The target is a putative nucleotidyltransferase with an HDIG domain, from Actinomycetes.

Target sequence: MSGALKAAQQEARQLVEPLGRRWQHLAAVGKKAEVLGVELGLDAERLGAACWLHDIGYAPELVETGMHAIDGARYLRRTGWDERIVSMVAHHSCAVLEAEERGLSAELAEFERPPAEYEDAVCFCDMTTGPVGADIAAPDRLDEIEFRYGPDHLVTRFIRRARPQILAAVSRVEGRRSGAARTA

Starting minibinder sequence: MKKYATYEESKEILRELIKKHAPELLEAFEKHDDIDLTILVELAKHMSDEALEKFIKEFDEEYPPLQTDENALGNFYEYALAELAKRRKER

This is the structural model for those sequences.
Amino acid sequence: MSGALKAAQQEARQLVEPLGRRWQHLAAVGKKAEVLGVELGLDAERLGAACWLHDIGYAPELVETGMHAIDGARYLRRTGWDERIVSMVAHHSCAVLEAEERGLSAELAEFERPPAEYEDAVCFCDMTTGPVGADIAAPDRLDEIEFRYGPDHLVTRFIRRARPQILAAVSRVEGRRSGAARTA
Amino acid sequence: MKKYATYEESKEILRELIKKHAPELLEAFEKHDDIDLTILVELAKHMSDEALEKFIKEFDEEYPPLQTDENALGNFYEYALAELAKRRKER
Repeated sequence: MSGALKAAQQEARQLVEPLGRRWQHLAAVGKKAEVLGVELGLDAERLGAACWLHDIGYAPELVETGMHAIDGARYLRRTGWDERIVSMVAHHSCAVLEAEERGLSAELAEFERPPAEYEDAVCFCDMTTGPVGADIAAPDRLDEIEFRYGPDHLVTRFIRRARPQILAAVSRVEGRRSGAARTA
Repeated sequence: MKKYATYEESKEILRELIKKHAPELLEAFEKHDDIDLTILVELAKHMSDEALEKFIKEFDEEYPPLQTDENALGNFYEYALAELAKRRKER
């Protein structure tokens, strides 16, 4: 049986495995999304596929704008991927605010936003997974990013603006997981 | 001893690599506050196998595993790995 998840895993491997340690991060996020989708009764195949693909825009072959969410989503669209997966990749982890800081809002607008529960799920998986795949609390992940870039960089400005929204998304998913576990 | 390079330290290292291997990229590299990743993709293409291998070896010896996430020097390390892999497939 072929499906979007298996195809996404294969595509992510081809594009990202040569990048070394980033492959560990990406695979961990993808695997987390497969589990989360089942736990929450979401479309686990599409959610998993999107998370396996969310960072492909870092591959040197795909770099165009330099914003990986946009570059990855553009690639997926032009190569015929399901638009639900494309939208989740384009809008992962508060991409609107990052695009504003980079002057790329028009380019991000090429892609519709996914349903809120899927946007939250992708954000949860990405923001609770460390740079080499270990689980990490979202506040600690955000603090580490700000430390690396310093106080004056556009990424730090993006993260500071996005922090309340990211933490709220993570909290919503944690609440839903707790509810799901009680009824399982 | 291993250390975590700051963004400013990473930028200086990349500037020196550009000066040495692809000085024509320097003006574009200096144009923006943020490091333009397309310049780093091009830098890797300008470096010899030996220069890329040397950089990768020194990076692995100097920096902890976490240095590769969301850091421009870490992005370049990834591009160096990918460029060598591509060249080896084409041989």

Every statement about binding rests on a predicted interface, so structures and outcomes alike are computed, not measured.

The first variant, V41->W + E78->L, is expected to be a far weaker binder than the starting design, which serves as the template until a variant improves on it. In the template, V41 rests against target P60 and V63, while E78 lies along target L19 and R22 and forms a salt bridge with the latter. The variant cannot be placed reliably on the target. Added bulk or lost charge could be responsible, and the pairing does not separate them.

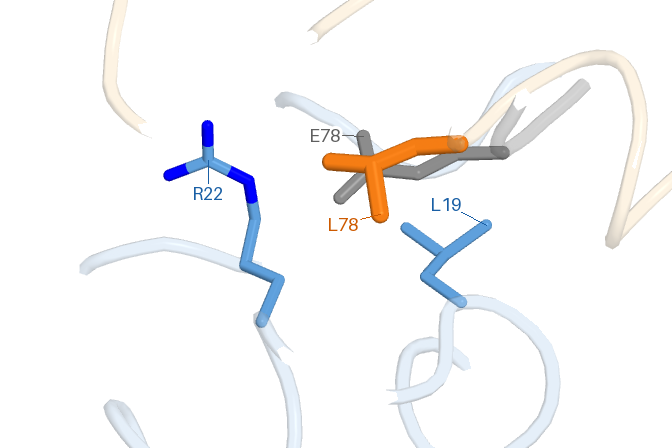
E78->L beside target L19 and R22, with the old side chain in gray, the new one in orange and target residues in blue. These views use one predicted model apiece and draw its polar contacts as dashes; the text follows the consensus of the predictions, so the two can differ.

L81->T is predicted to diminish binding. Leucine only grazes target P18, L19 and G20, and threonine keeps just the brush with P18. Nearby, binder A82 loses its packing against target P60. Threonine branches close to the backbone and suits helices less well, so it may unsettle this one.

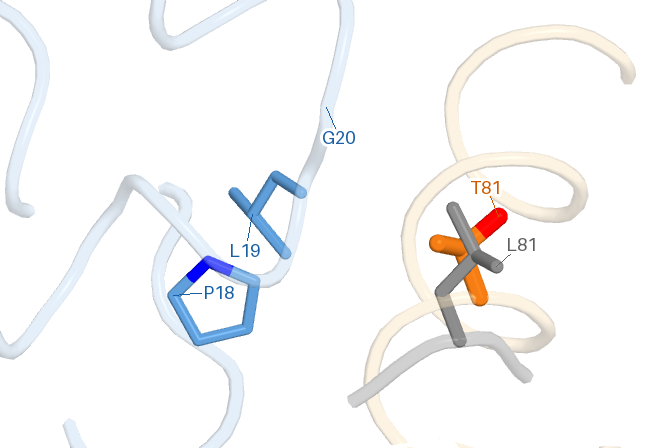
L81->T near target P18, L19 and G20.

At the neighboring position, A82->T is expected to hurt badly. Alanine sits against target P60, whereas threonine makes only glancing contact with P18, L19 and P60. The small methyl group probably lets the helix settle more closely on the proline.

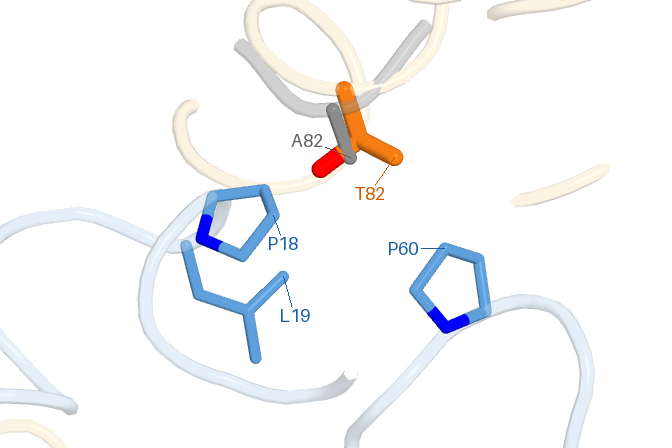
A82->T with target P18, L19 and P60.

D69->W is predicted to leave binding about unchanged. This loop aspartate forms salt bridges with target R22 and R141 and a backbone hydrogen bond to R148, but it also lies near the like charge of target E144. Tryptophan exchanges all this for packing against R22 and P131. The new surface and the relief of repulsion may offset the lost polar bonds, and the template keeps its aspartate.

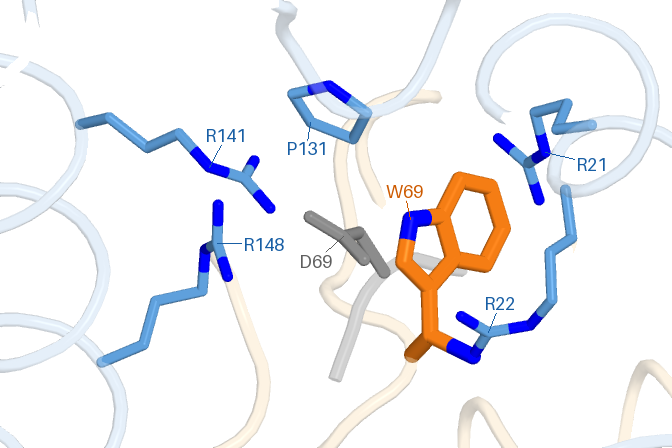
D69->W among target R21, R22, P131, R141 and R148.

With E78->D, the design is expected to be a much weaker binder. Aspartate keeps the charge and the contact with target L19, but its salt bridge goes to target R21, and both the bridge and the packing with R22 disappear. Charge alone seems insufficient here, and glutamate's extra methylene may supply the reach to R22.

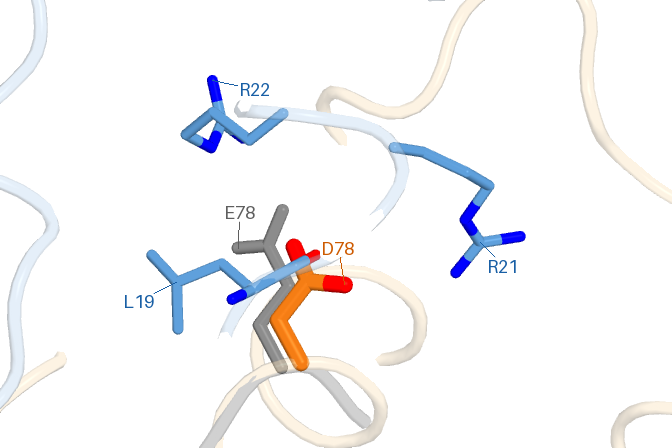
E78->D beside target L19, R21 and R22.

E78->F is predicted to diminish binding sharply. No dependable bound arrangement emerges, so the new contacts are unknown. An aromatic ring cannot replace the salt bridge to target R22, which supports the inference that this site prefers a long, acidic side chain.

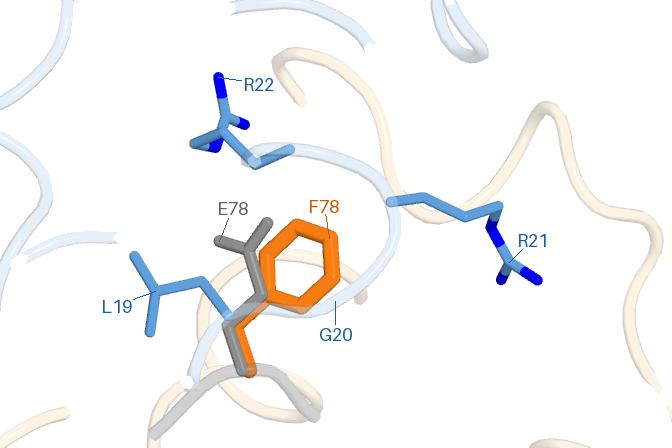
E78->F with target L19, G20, R21 and R22.

A82->F is expected to hurt. Phenylalanine retains alanine's contact with target P60 and extends to P18, L19 and E61. The broader contact may explain why it costs less than threonine, but it brings no advantage over alanine, perhaps because the helix must shift to accommodate the ring.

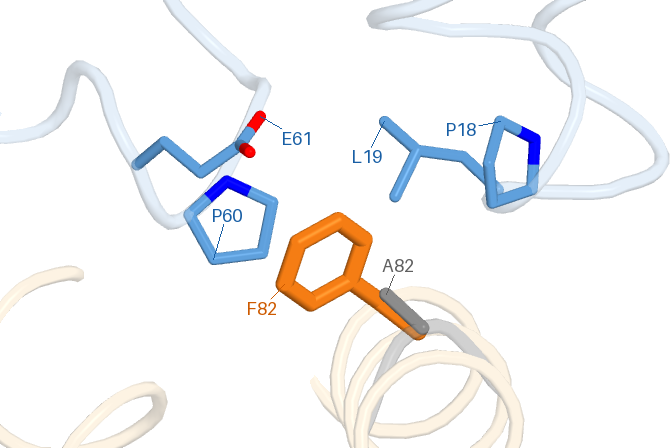
A82->F near target P18, L19, P60 and E61.

The L37->T variant is expected to be a far weaker binder. Both side chains only skim target V63 and G66, so the contacts do not explain the loss. Leucine may help support the binder's own helices.

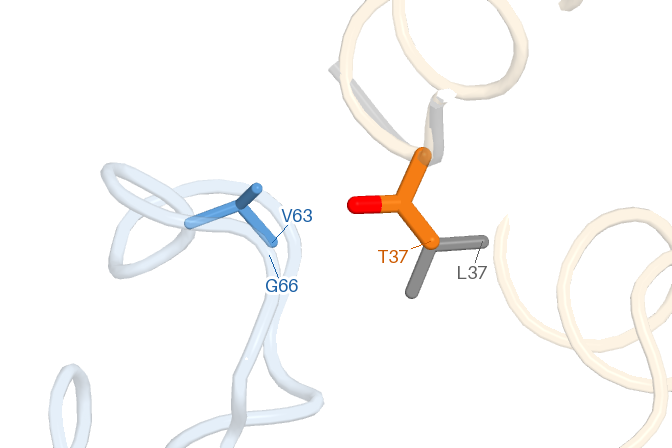
L37->T beside target V63 and G66.

Together, Y7->F + L81->Y are predicted to diminish binding. F7 still lies against target Y149 and H153, but the main-chain hydrogen bond to target R148 is gone. That bond does not use the tyrosine hydroxyl, which suggests a shift of the backbone. Y81 grazes only target P18, and binder A82 again leaves target P60. Either mutation could account for the result.

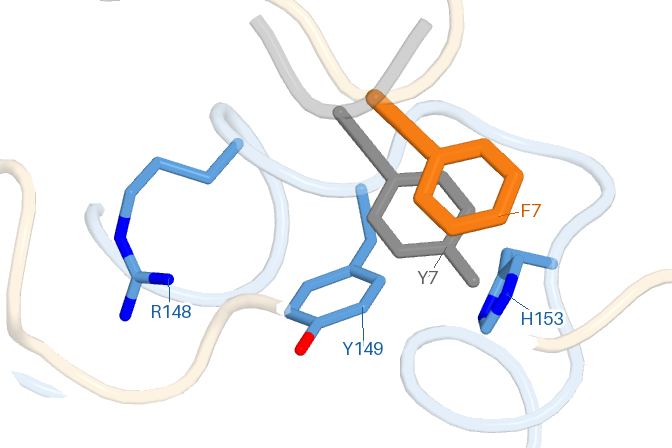
Y7->F with target R148, Y149 and H153.

D69->Y + Y79->I is expected to hurt severely. Y69 leans on target R21 and gives up the salt bridges to R22 and R141 and the backbone bond to R148. I79, like the tyrosine before it, meets target P60. Since tryptophan at position 69 sheds the same bonds at no evident cost, their loss is an incomplete explanation, and the share of each mutation remains unknown.

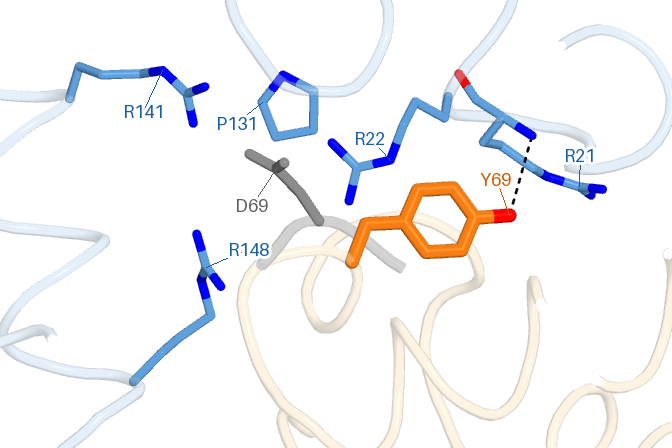
D69->Y among target R21, R22, P131, R141 and R148.

A variant carrying Y7->E + E78->S is expected to be a weaker binder. E7 preserves the main-chain bond to target R148 and the packing against Y149 and H153. S78 stays against target L19 and hydrogen bonds to its backbone, but no longer reaches R22. Binder D69 also loses its bridge to target R141. The missing salt bridges are a plausible cause, although neither mutation is tested alone.

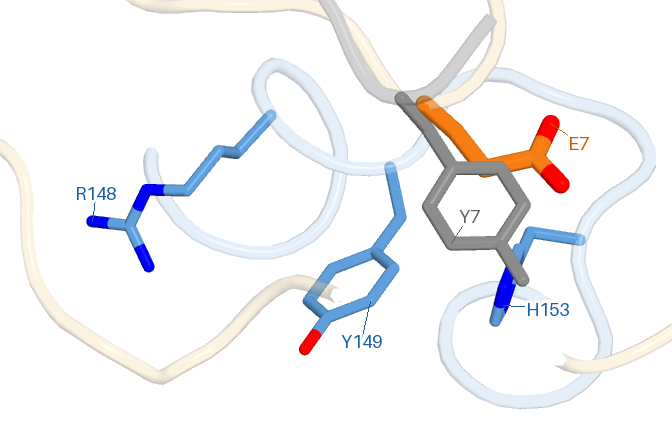
Y7->E beside target R148, Y149 and H153.

L66->V + E70->F is predicted to boost binding, and both loop mutations enter the template. V66 keeps leucine's contact with target P131 and adds E144. At position 70, the hydrogen bond to target Y58 is lost, while phenylalanine retains the packing and backbone bond with target Y149 and also reaches I145. A ring probably suits these largely nonpolar neighbors better than a carboxylate, which is costly to remove from water. The gain nevertheless belongs to the pair.

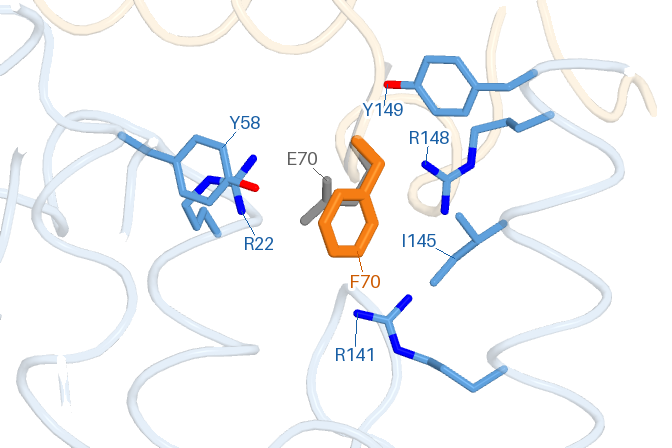
E70->F with target R22, Y58, R141, I145, R148 and Y149.

On this new template, L81->W is expected to hurt greatly. Leucine's light contact with target P18, L19 and G20 shrinks to P18, and binder V41 loses target V63. Binder Y7 and D34 gain contacts elsewhere without compensating. The large indole finds no surface of its own on the target and may alter how the binder sits.

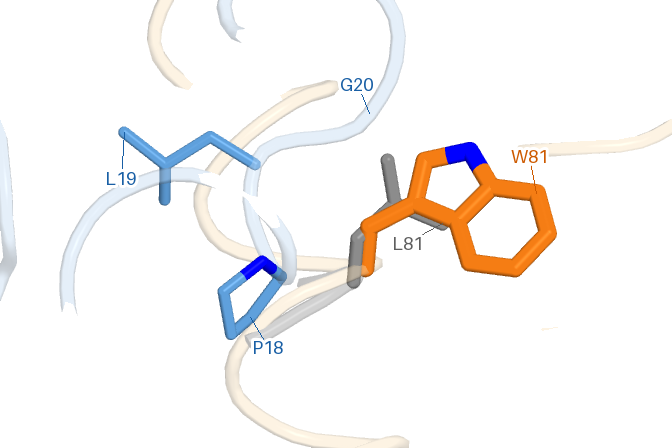
L81->W near target P18, L19 and G20.

L81->E is predicted to diminish binding steeply. Glutamate brushes target P18 and L19, dropping G20 and forming no salt bridge. So small a change in contacts does not account for the outcome. Because small, aromatic and charged replacements all fare worse, leucine may matter mainly to the binder's own structure.

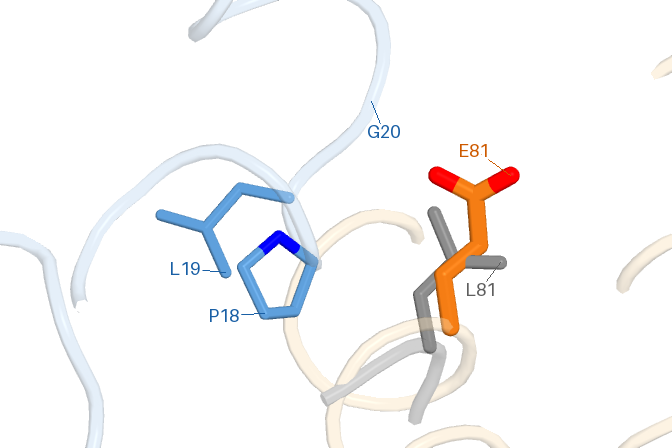
L81->E beside target P18, L19 and G20.

With V41->M, the design is expected to be a much weaker binder. Methionine meets target P60 and V63 just as valine does, and binder V66 gains contact with target R148, so the contacts offer no clear cause. A longer, more flexible side chain may fit this patch less well than compact valine.

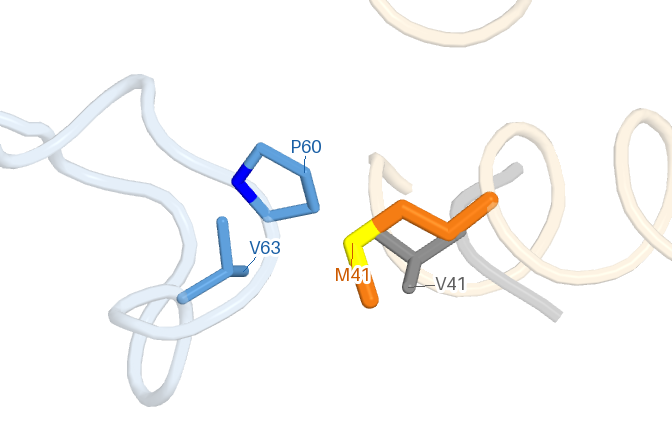
V41->M with target P60 and V63.

Q67->D is expected to help, and it is carried into the template. Glutamine has no consistent partner on the target, whereas aspartate forms a salt bridge with R141. Elsewhere, binder Y7 regains its main-chain bond to target R148 and its packing against Y149, and binder D33 adds a backbone bond to target H153. In exchange, binder V66 leaves target P131 and binder N71 loses a backbone bond to target Y149. Placing an acid within reach of the arginine probably anchors the loop, with adjustments across the interface.

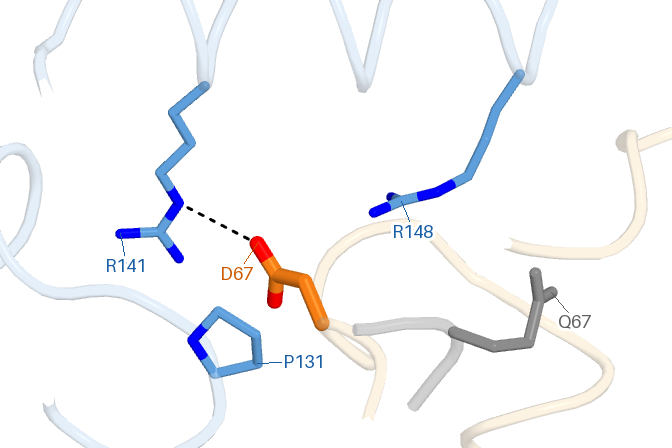
Q67->D near target P131, R141 and R148, with the old binder laid onto the new pose.

The best design overall combines L66->V + Q67->D + E70->F and is expected to be a far stronger binder than the starting design, with a confidently predicted interface.

Final sequence: MKKYATYEESKEILRELIKKHAPELLEAFEKHDDIDLTILVELAKHMSDEALEKFIKEFDEEYPPVDTDFNALGNFYEYALAELAKRRKER

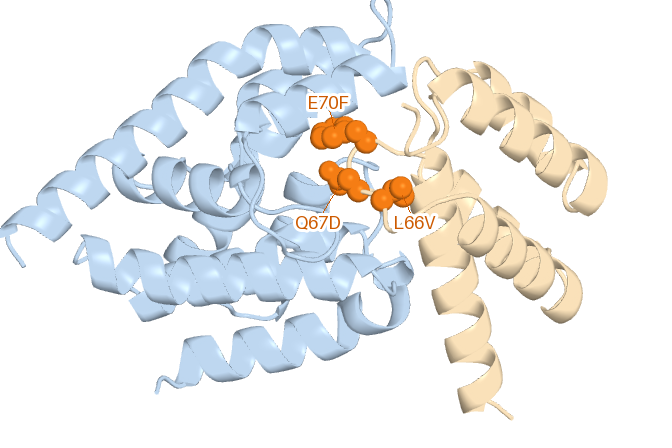
The whole final complex, with the target in pale blue, the binder in pale orange and side chains that differ from the start as orange spheres.

Against this target, the predictions favor a binder loop that combines acidic and hydrophobic side chains. Binder D67 pairs with target R141, and binder D69 with target R22 and R141, although tryptophan is tolerated at 69 in the starting design. Binder F70, introduced together with V66, lies against target E98, I145, Y149, V155 and F158, with backbone bonds to R148 and Y149.

Beyond the loop, the predictions favor glutamate at binder position 78 to reach target R22, compact V41 and A82 against target P60, and leucine at positions 37 and 81. Binder Y7 against target Y149 and H153, binder Y79 on target P60, and salt bridges from binder D34 and D60 to target R102 and R21 also support the modelled interface, though none is tested in isolation. The changes to avoid are shortening or removing the acid at 78, enlarging 41 or 82, and replacing either leucine merely because it seems to make little contact with the target.